The target is UPF0250 protein C8D91_1698 from Pseudomonadota.

Target sequence: MIEMTDDIKEPNGFEFPCEYPVKAMGPNTDEFVKKITELVRQHAPEVSSNSVHSRVSSTGKYISVTVLVYAHSRNHLINIYQDLRADKEVVWTL

Starting antibody Fv: VH: QVQLVQSGAEVKKPGSSVKVSCKASGYDDVTDDIHWVRQAPGQGLEWMGWIDIDIGTKQYNEKFKGRVTITADKSTSTAYMELSSLRSEDTAVYYCARQGYGLDYWGQGTTVTVSS VL: DIQMTQSPSSLSASVGDRVTITCKASQNILNYLAWYQQKPGKAPKSLISSASTLQSGVPSRFSGSGSGTDFTLTISSLQPEDFATYFCQQGFLLPYTFGQGTKVEIK

Predicted complex (target, then binder):
Amino acid sequence: MIEMTDDIKEPNGFEFPCEYPVKAMGPNTDEFVKKITELVRQHAPEVSSNSVHSRVSSTGKYISVTVLVYAHSRNHLINIYQDLRADKEVVWTL
Amino acid sequence: QVQLVQSGAEVKKPGSSVKVSCKASGYDDVTDDIHWVRQAPGQGLEWMGWIDIDIGTKQYNEKFKGRVTITADKSTSTAYMELSSLRSEDTAVYYCARQGYGLDYWGQGTTVTVSS
Amino acid sequence: DIQMTQSPSSLSASVGDRVTITCKASQNILNYLAWYQQKPGKAPKSLISSASTLQSGVPSRFSGSGSGTDFTLTISSLQPEDFATYFCQQGFLLPYTFGQGTKVEIK
């Protein structure tokens, strides 16, 4: 069976497709950074170590993980954020 | 402790541009993210966009894309919002706000009046 | 965009009254809901984040509840300094959006 791929993207009225900085904040552990990266990679397989940036709070208690995602649509981002926000260690997302 | 101080009020003519500054100081366990929100007289709050002062990543509300430019100077912890091609309906108080669990810290606001 | 609808648009109440303001989101936003107080001529002040978490320095007479699409701000015993306009805001997805506001007037 020939696979039909539809290249029609959402209308370019809002910026899709685009590079989008998905942010999540939680415990300052290597495990948290890896978990966020993997949760995002399930929806954005292009994500690599070069796509991930993190910054530790001044007290060392929290880490903010930013994952640069090539977002195809608003629904693409919604799916990523739903998975991130379902994780009990995630304090907030942006 | 966290403090956001904005530049002073502006009176502008239609078709011109305005650039508002927001200097962040103080520290807590929140992000470098600065949001811009405006409020027309007697109206509600309208989100315009945001920037991460540290890495420069930004996004705009589609309503303002093409007219709004948000920038930052990391060395001074200052964010800027420039709105071009001003119209009378752009008359508003412009706020910067710092992201925490919500928009936890707000600047004092900058009144921009657009009149002919 | 996620629409936020507040009820009522305005209300009048006496000191000591229990005041309830509601906010409805056009889609599920989990608990990513914040409440702000704004007095005339002043910037908004954060009251509640994550639907129910009271911000530091906010009096305990303020509380928030709800999840999903339906949220409530309650002032258990209204005080004269609570005369203000109150806004809800979803922080689930950009663009962030605000309710239209509820003006609370003290009788």

Every structure and effect described here is a prediction, and none comes from a measurement.

The first mutant, L:L94I, leaves predicted affinity about where it was, so the starting design remains the running best. (H: and L: mark the antibody's heavy and light chains, each numbered sequentially; unprefixed residues are the target's.) Neither design settles into a reliable pose, so there are no contacts to compare.

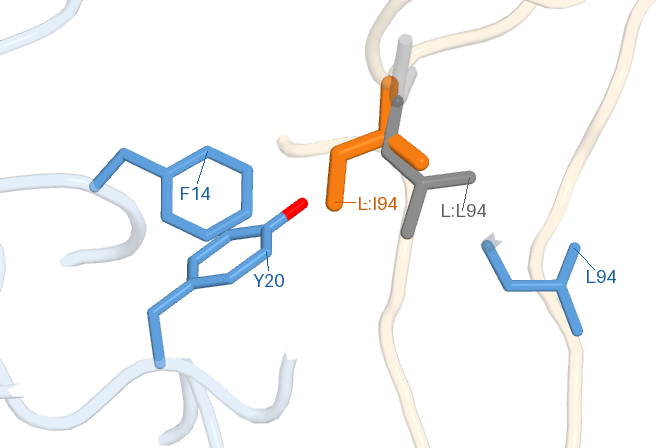
L:L94I is shown with target Phe14, Tyr20 and Leu94, with the old side chain gray, the new one orange and the target's residues blue. Throughout, dashed lines are the polar contacts of just the one model drawn; some don't hold up in repeat predictions, and the text doesn't count them.

L:Y32Q is predicted to bind more tightly and becomes the running best. The complex now has a credible pose, in which L:Gln32 of CDR-L1 lies against Arg85 on a target helix and hydrogen-bonds to it. A flexible amide may meet the guanidinium group more easily than a tyrosine ring does, though the parent's uncertain pose prevents a direct comparison.

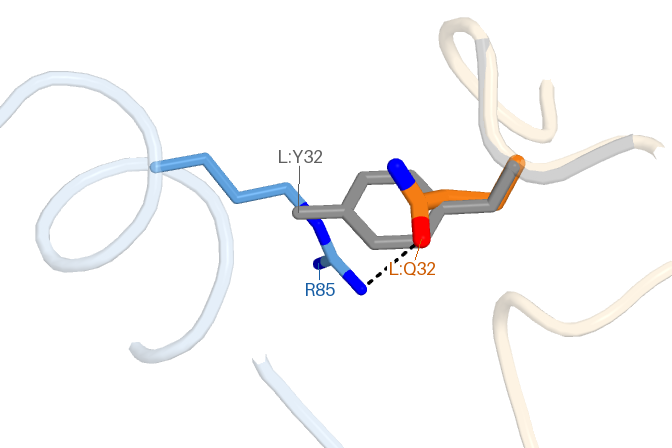
L:Y32Q is shown beside target Arg85, with the old binder laid onto the new pose.

H:Y27S, in CDR-H1, has a neutral predicted effect and is not kept. Tyrosine and serine alike only graze Ser58, suggesting that the ring contributes little here. A nearby hydrogen bond from H:Asp29 to the Thr59 backbone disappears at no evident cost.

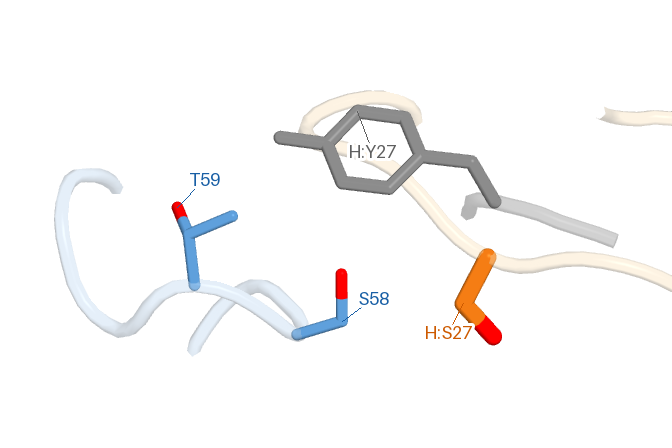
H:Y27S is shown with target Ser58 and Thr59.

With L:L93W, in CDR-L3, predicted affinity falls sharply. L:Leu93 rests against Arg74, Leu77, Ile78 and Tyr81, a largely nonpolar helical surface, whereas the tryptophan mutant cannot be placed with confidence. The rigid indole is probably too bulky to sit as leucine does, and leucine stays.

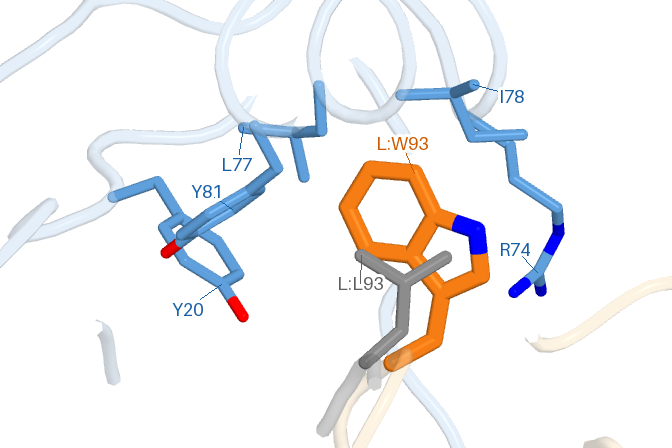
L:L93W is laid onto the earlier design's pose, with target Tyr20, Arg74, Leu77, Ile78 and Tyr81.

L:L94P is expected to bind about as well as the running best and is set aside. In CDR-L3, L:Leu94 contacts Phe14 and makes a backbone hydrogen bond to Tyr20. Proline, which has no backbone NH, gives up these contacts and leans on Tyr20 instead. Elsewhere H:Gln59 gains a hydrogen bond to Tyr20 and H:Thr31 reaches Met25, while H:Asp29 loses its bond to the Thr59 backbone. The gains and losses appear to cancel.

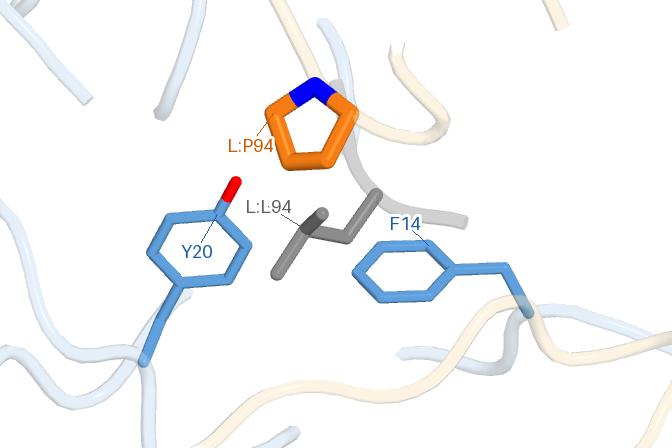
L:L94P is shown with target Phe14 and Tyr20.

L:L93M is expected to be a weaker binder and is dropped. Methionine keeps leucine's contacts with Arg74 and Leu77 but loses Ile78 and Tyr81. L:Leu30 picks up Gln82, yet H:Asp29 loses hydrogen bonds to Ser57 and the Thr59 backbone, and H:Asp33 no longer rests on Lys23. Hydrophobicity alone seems insufficient at this position, where leucine's branched shape may fit the helix better.

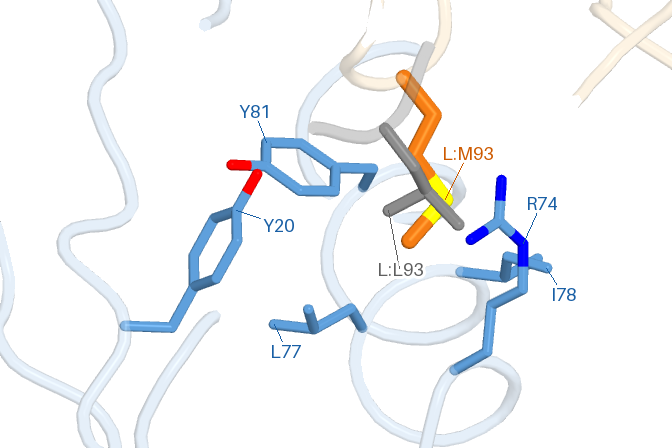
L:L93M is shown with target Tyr20, Arg74, Leu77, Ile78 and Tyr81.

The predicted effect of L:L93K is strongly negative, and the running best is unchanged. Where leucine nestled against the helix, lysine yields no dependable pose. A likely reason is that it would bring a positive charge next to Arg74 and bury it against nonpolar Leu77 and Ile78.

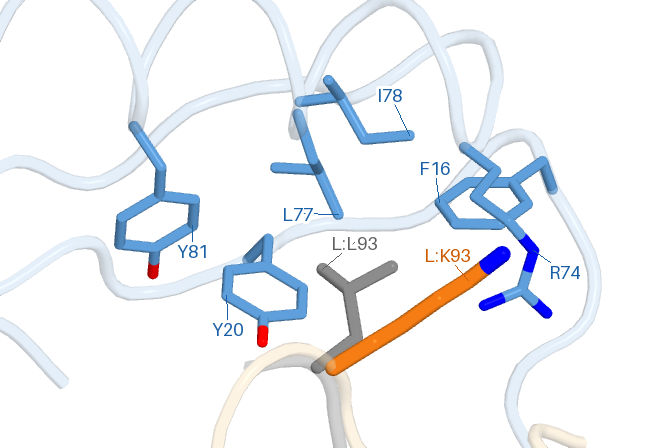
L:L93K is laid onto the earlier design's pose, with target Phe16, Tyr20, Arg74, Leu77, Ile78 and Tyr81.

Predicted affinity holds steady with L:F92L, which is not carried forward. Leucine covers Ile78 and Tyr81 just as phenylalanine does, and L:Leu30 gains a contact with Gln82. In this background, the CDR-L3 position seems to need a nonpolar side chain but not necessarily a ring.

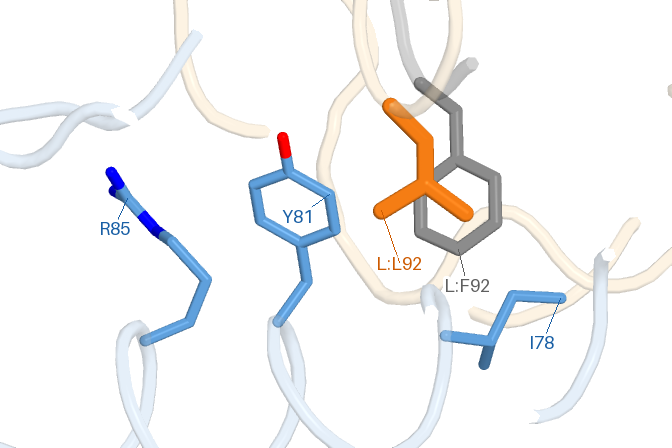
L:F92L is shown with target Ile78, Tyr81 and Arg85.

H:D32F, in CDR-H1, is predicted to bind far more tightly and joins L:Y32Q in the running best. H:Asp32 lies against Arg55 and forms a salt bridge with it, while phenylalanine only brushes that residue, so the ring's own contacts do not explain the gain. Around it, H:Asp52 forms a salt bridge with Arg55, H:Val30 meets Met25 and L:Gln27 hydrogen-bonds to Arg74, while H:Asp29 gives up its hydrogen bonds to Ser57 and Thr59. The benefit may come from this wider rearrangement, in which Arg55 still has an acidic partner.

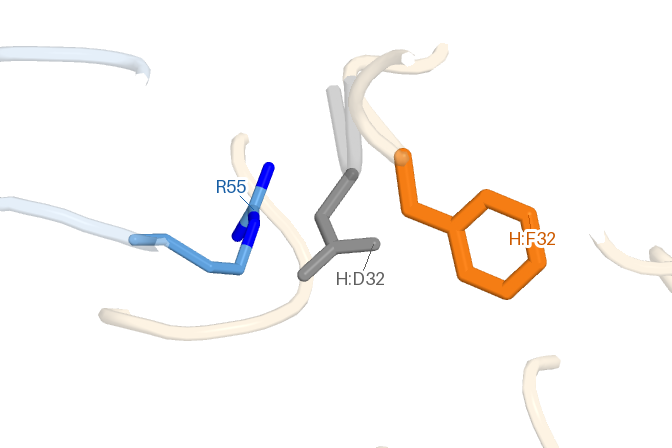
H:D32F is shown with target Arg55.

When L:L94I is made on this new running best, predicted affinity falls steeply, and leucine is retained. L:Leu94 touches Phe14 and the target's own Leu94; isoleucine keeps Phe14 but trades target Leu94 for Tyr20. H:His35 also loses target Leu94, H:Gln59 leaves Phe14, and the bond from L:Gln27 to Arg74 breaks. New contacts from H:Trp50 to Pro21 and from H:Lys65 to Glu15, the latter a salt bridge, do not compensate. Branching nearer the backbone may disturb the fit, a cost that the poorly posed starting design perhaps could not reveal.

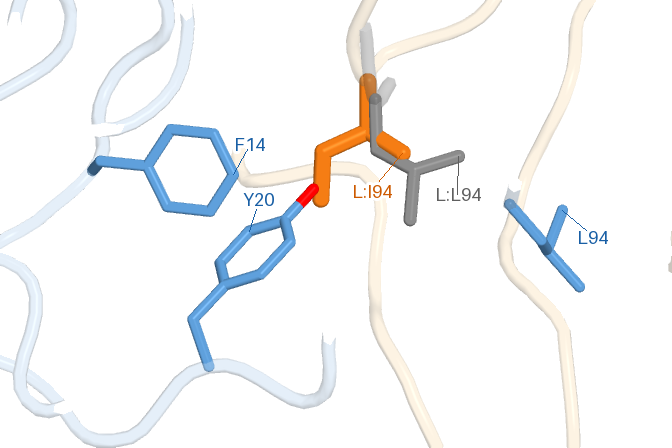
L:L94I is shown with target Phe14, Tyr20 and Leu94.

H:D28L makes no appreciable difference to predicted binding and is not adopted. This CDR-H1 aspartate only skims Ser58, and leucine finds no lasting contact. The side chain probably faces mostly solvent, where neither its charge nor its hydrophobicity matters much.

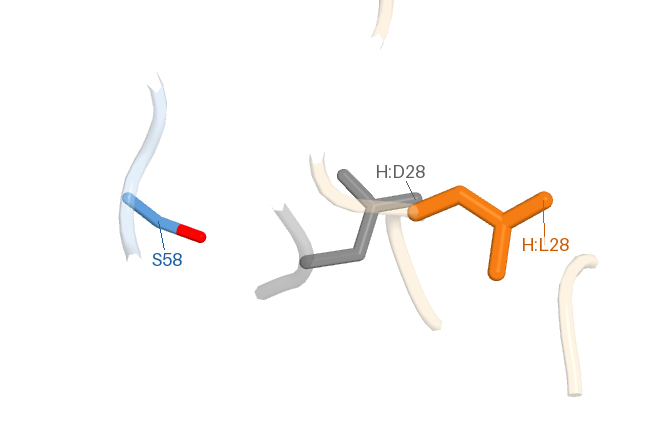
H:D28L is shown with target Ser58.

L:L93F is predicted to bind much more weakly and is discarded. The ring retains leucine's current contacts with Arg74, Ile78 and Tyr81 and adds Phe14 and Leu77, while the L:Phe92 backbone gains a hydrogen bond to Arg85. On the heavy chain, however, H:Val30 leaves Met25, H:Thr31 leaves Trp92, and H:Asp52 loses its salt bridge with Arg55. The larger side chain may improve local packing at the expense of how the rest of the Fv sits.

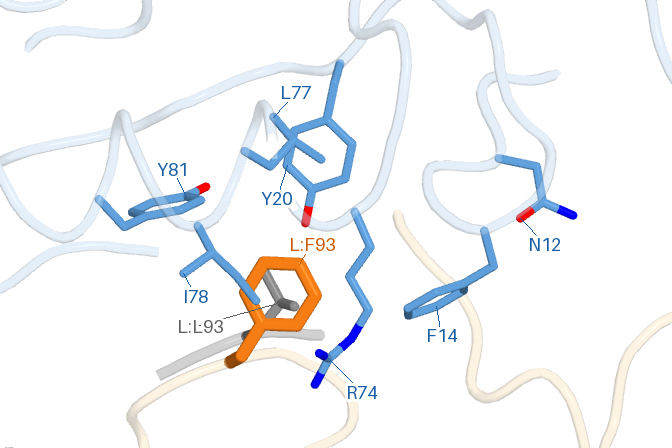
L:L93F is shown with target Asn12, Phe14, Tyr20, Arg74, Leu77, Ile78 and Tyr81.

For L:L94Y the predicted effect is large and negative, so the running best stands. Leucine fits against Phe14 and target Leu94, but the tyrosine mutant has no trustworthy pose. The site plausibly lacks room for a large ring with a polar tip.

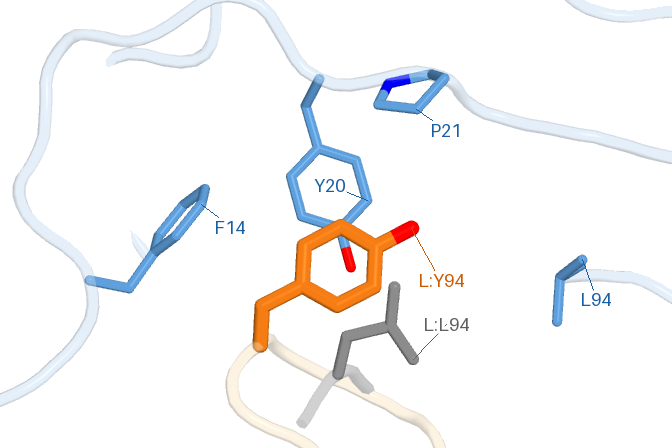
L:L94Y is shown with target Phe14, Tyr20, Pro21 and Leu94.

L:F92Y is expected to be a far weaker binder and is rejected. Phenylalanine lies across Ile78, Tyr81 and Gln82, whereas tyrosine rests on Arg85 and makes a backbone hydrogen bond to it. The binder shifts on the target, separating H:Thr31 from Trp92, L:Leu30 from Arg85 and L:Leu94 from target Leu94. The added hydroxyl is presumably hard to accommodate where the plain ring sits.

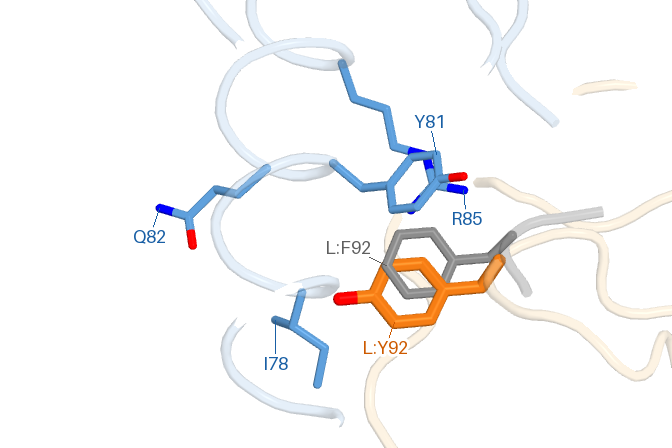
L:F92Y is shown with target Ile78, Tyr81, Gln82 and Arg85.

Predicted affinity rises with H:D52E, in CDR-H2, and this mutant becomes the running best. Aspartate already forms salt bridges with Lys23 and Arg55 on the target's strands. Glutamate preserves them, packs against both residues and adds a hydrogen bond to His53. Nearby, H:Trp50 gains Lys23 and H:Ile55 gains Arg55, although H:Thr31 loses Trp92. The extra methylene seems to carry the same charge farther into this basic patch.

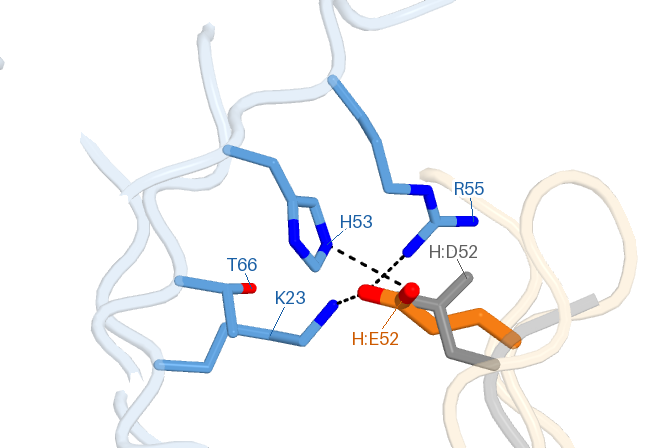
H:D52E is shown with target Lys23, His53, Arg55 and Thr66.

L:Y96H, in CDR-L3, is predicted to bind far more weakly and is not kept. Tyrosine has only glancing contact with Thr93 and target Leu94, and histidine only with the latter, so direct contacts explain little. L:Leu94 gains Tyr20, but H:His35 loses target Leu94, H:Trp47 loses Phe14 and H:Trp50 loses Lys23. The tyrosine may brace these heavy-chain residues where the two variable domains meet.

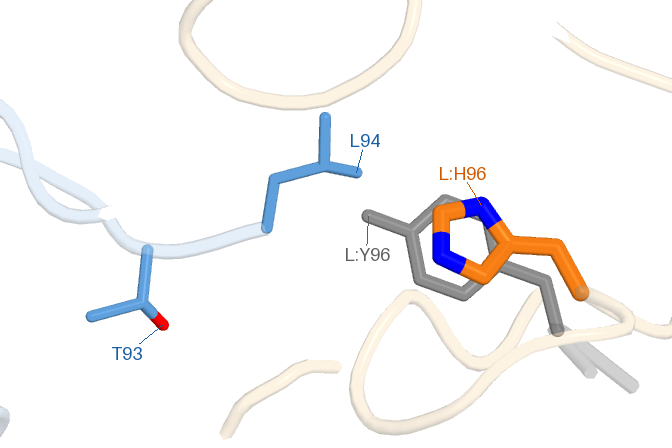
L:Y96H is shown with target Thr93 and Leu94.

The predicted effect of H:Q99S, in CDR-H3, is negative, and glutamine stays. H:Gln99 lies against Trp92 and target Leu94, while serine scarcely reaches Trp92. H:His35 also loses target Leu94, and a new backbone hydrogen bond from L:Leu94 to Tyr20 does not make up the difference. Serine is probably too short to cover this strand.

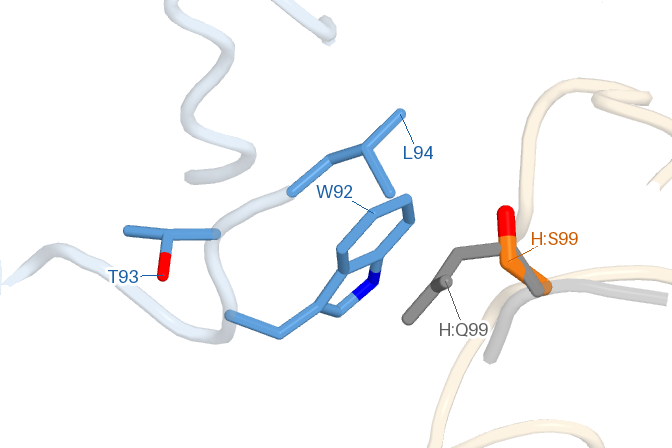
H:Q99S is shown with target Trp92, Thr93 and Leu94.

With H:E52T, predicted affinity falls a long way, and glutamate is retained. H:Glu52 engages Lys23, His53 and Arg55, whereas the threonine mutant has no well-defined pose. Short and uncharged, threonine cannot make the salt bridges that both aspartate and glutamate form here, which is the likely cause.

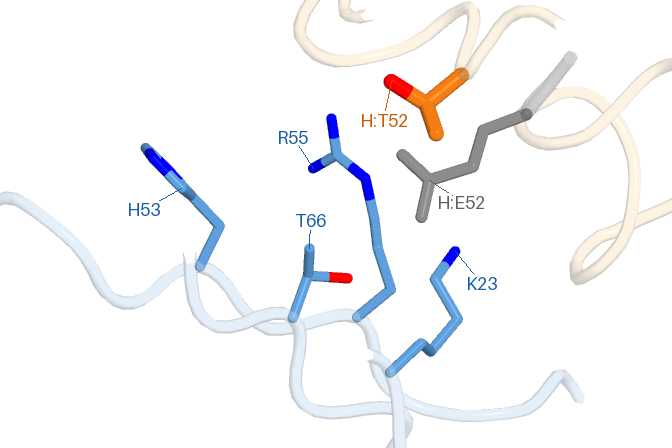
H:E52T is shown with target Lys23, His53, Arg55 and Thr66.

The best design overall is L:Y32Q + H:D32F + H:D52E. It has a confidently modelled interface and is expected to be a much stronger binder than the starting Fv.

Final design: VH: QVQLVQSGAEVKKPGSSVKVSCKASGYDDVTFDIHWVRQAPGQGLEWMGWIEIDIGTKQYNEKFKGRVTITADKSTSTAYMELSSLRSEDTAVYYCARQGYGLDYWGQGTTVTVSS VL: DIQMTQSPSSLSASVGDRVTITCKASQNILNQLAWYQQKPGKAPKSLISSASTLQSGVPSRFSGSGSGTDFTLTISSLQPEDFATYFCQQGFLLPYTFGQGTKVEIK

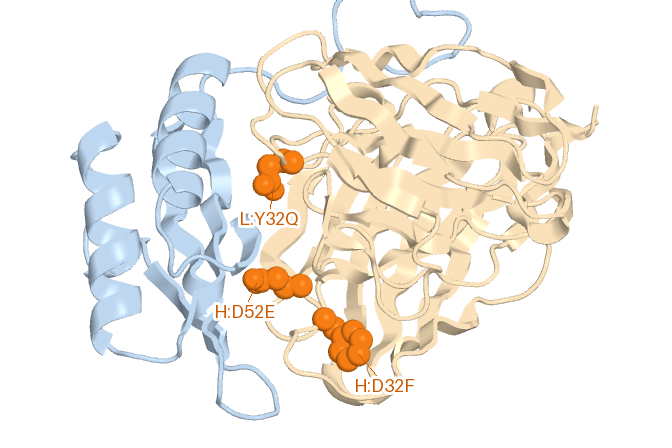
The whole final complex is shown with the target pale blue, the binder pale orange and the side chains of L:Y32Q + H:D32F + H:D52E as orange spheres.

Against this target, the predictions favor acidic side chains facing Lys23 and Arg55. H:Glu52 is the best tested of these, with glutamate preferred to aspartate and strongly preferred to threonine; H:Asp33 and H:Asp54 also form salt bridges in this patch. Not every acid there is useful, since H:Phe32 is much preferred to H:Asp32, apparently for indirect reasons.

Along the helix, the predictions favor L:Gln32 as a polar partner for Arg85, beside nonpolar side chains of closely matched shape. L:Leu93 does better than methionine and far better than phenylalanine, tryptophan or lysine. L:Phe92 tolerates leucine in the background tested, but tyrosine is best avoided. Around Phe14, Trp92 and target Leu94, the favored residues are L:Leu94 rather than isoleucine or tyrosine, the long H:Gln99 rather than serine, and L:Tyr96 rather than histidine, despite how little that tyrosine touches the target.

H:Tyr27 and H:Asp28, near Ser58, each accept a very different side chain with little predicted effect. At the core of the interface, the predictions argue against extra bulk or charge in CDR-L3 and against local gains that cost the heavy chain its contacts. They also favor rechecking any mutation that looks neutral while the pose is still uncertain.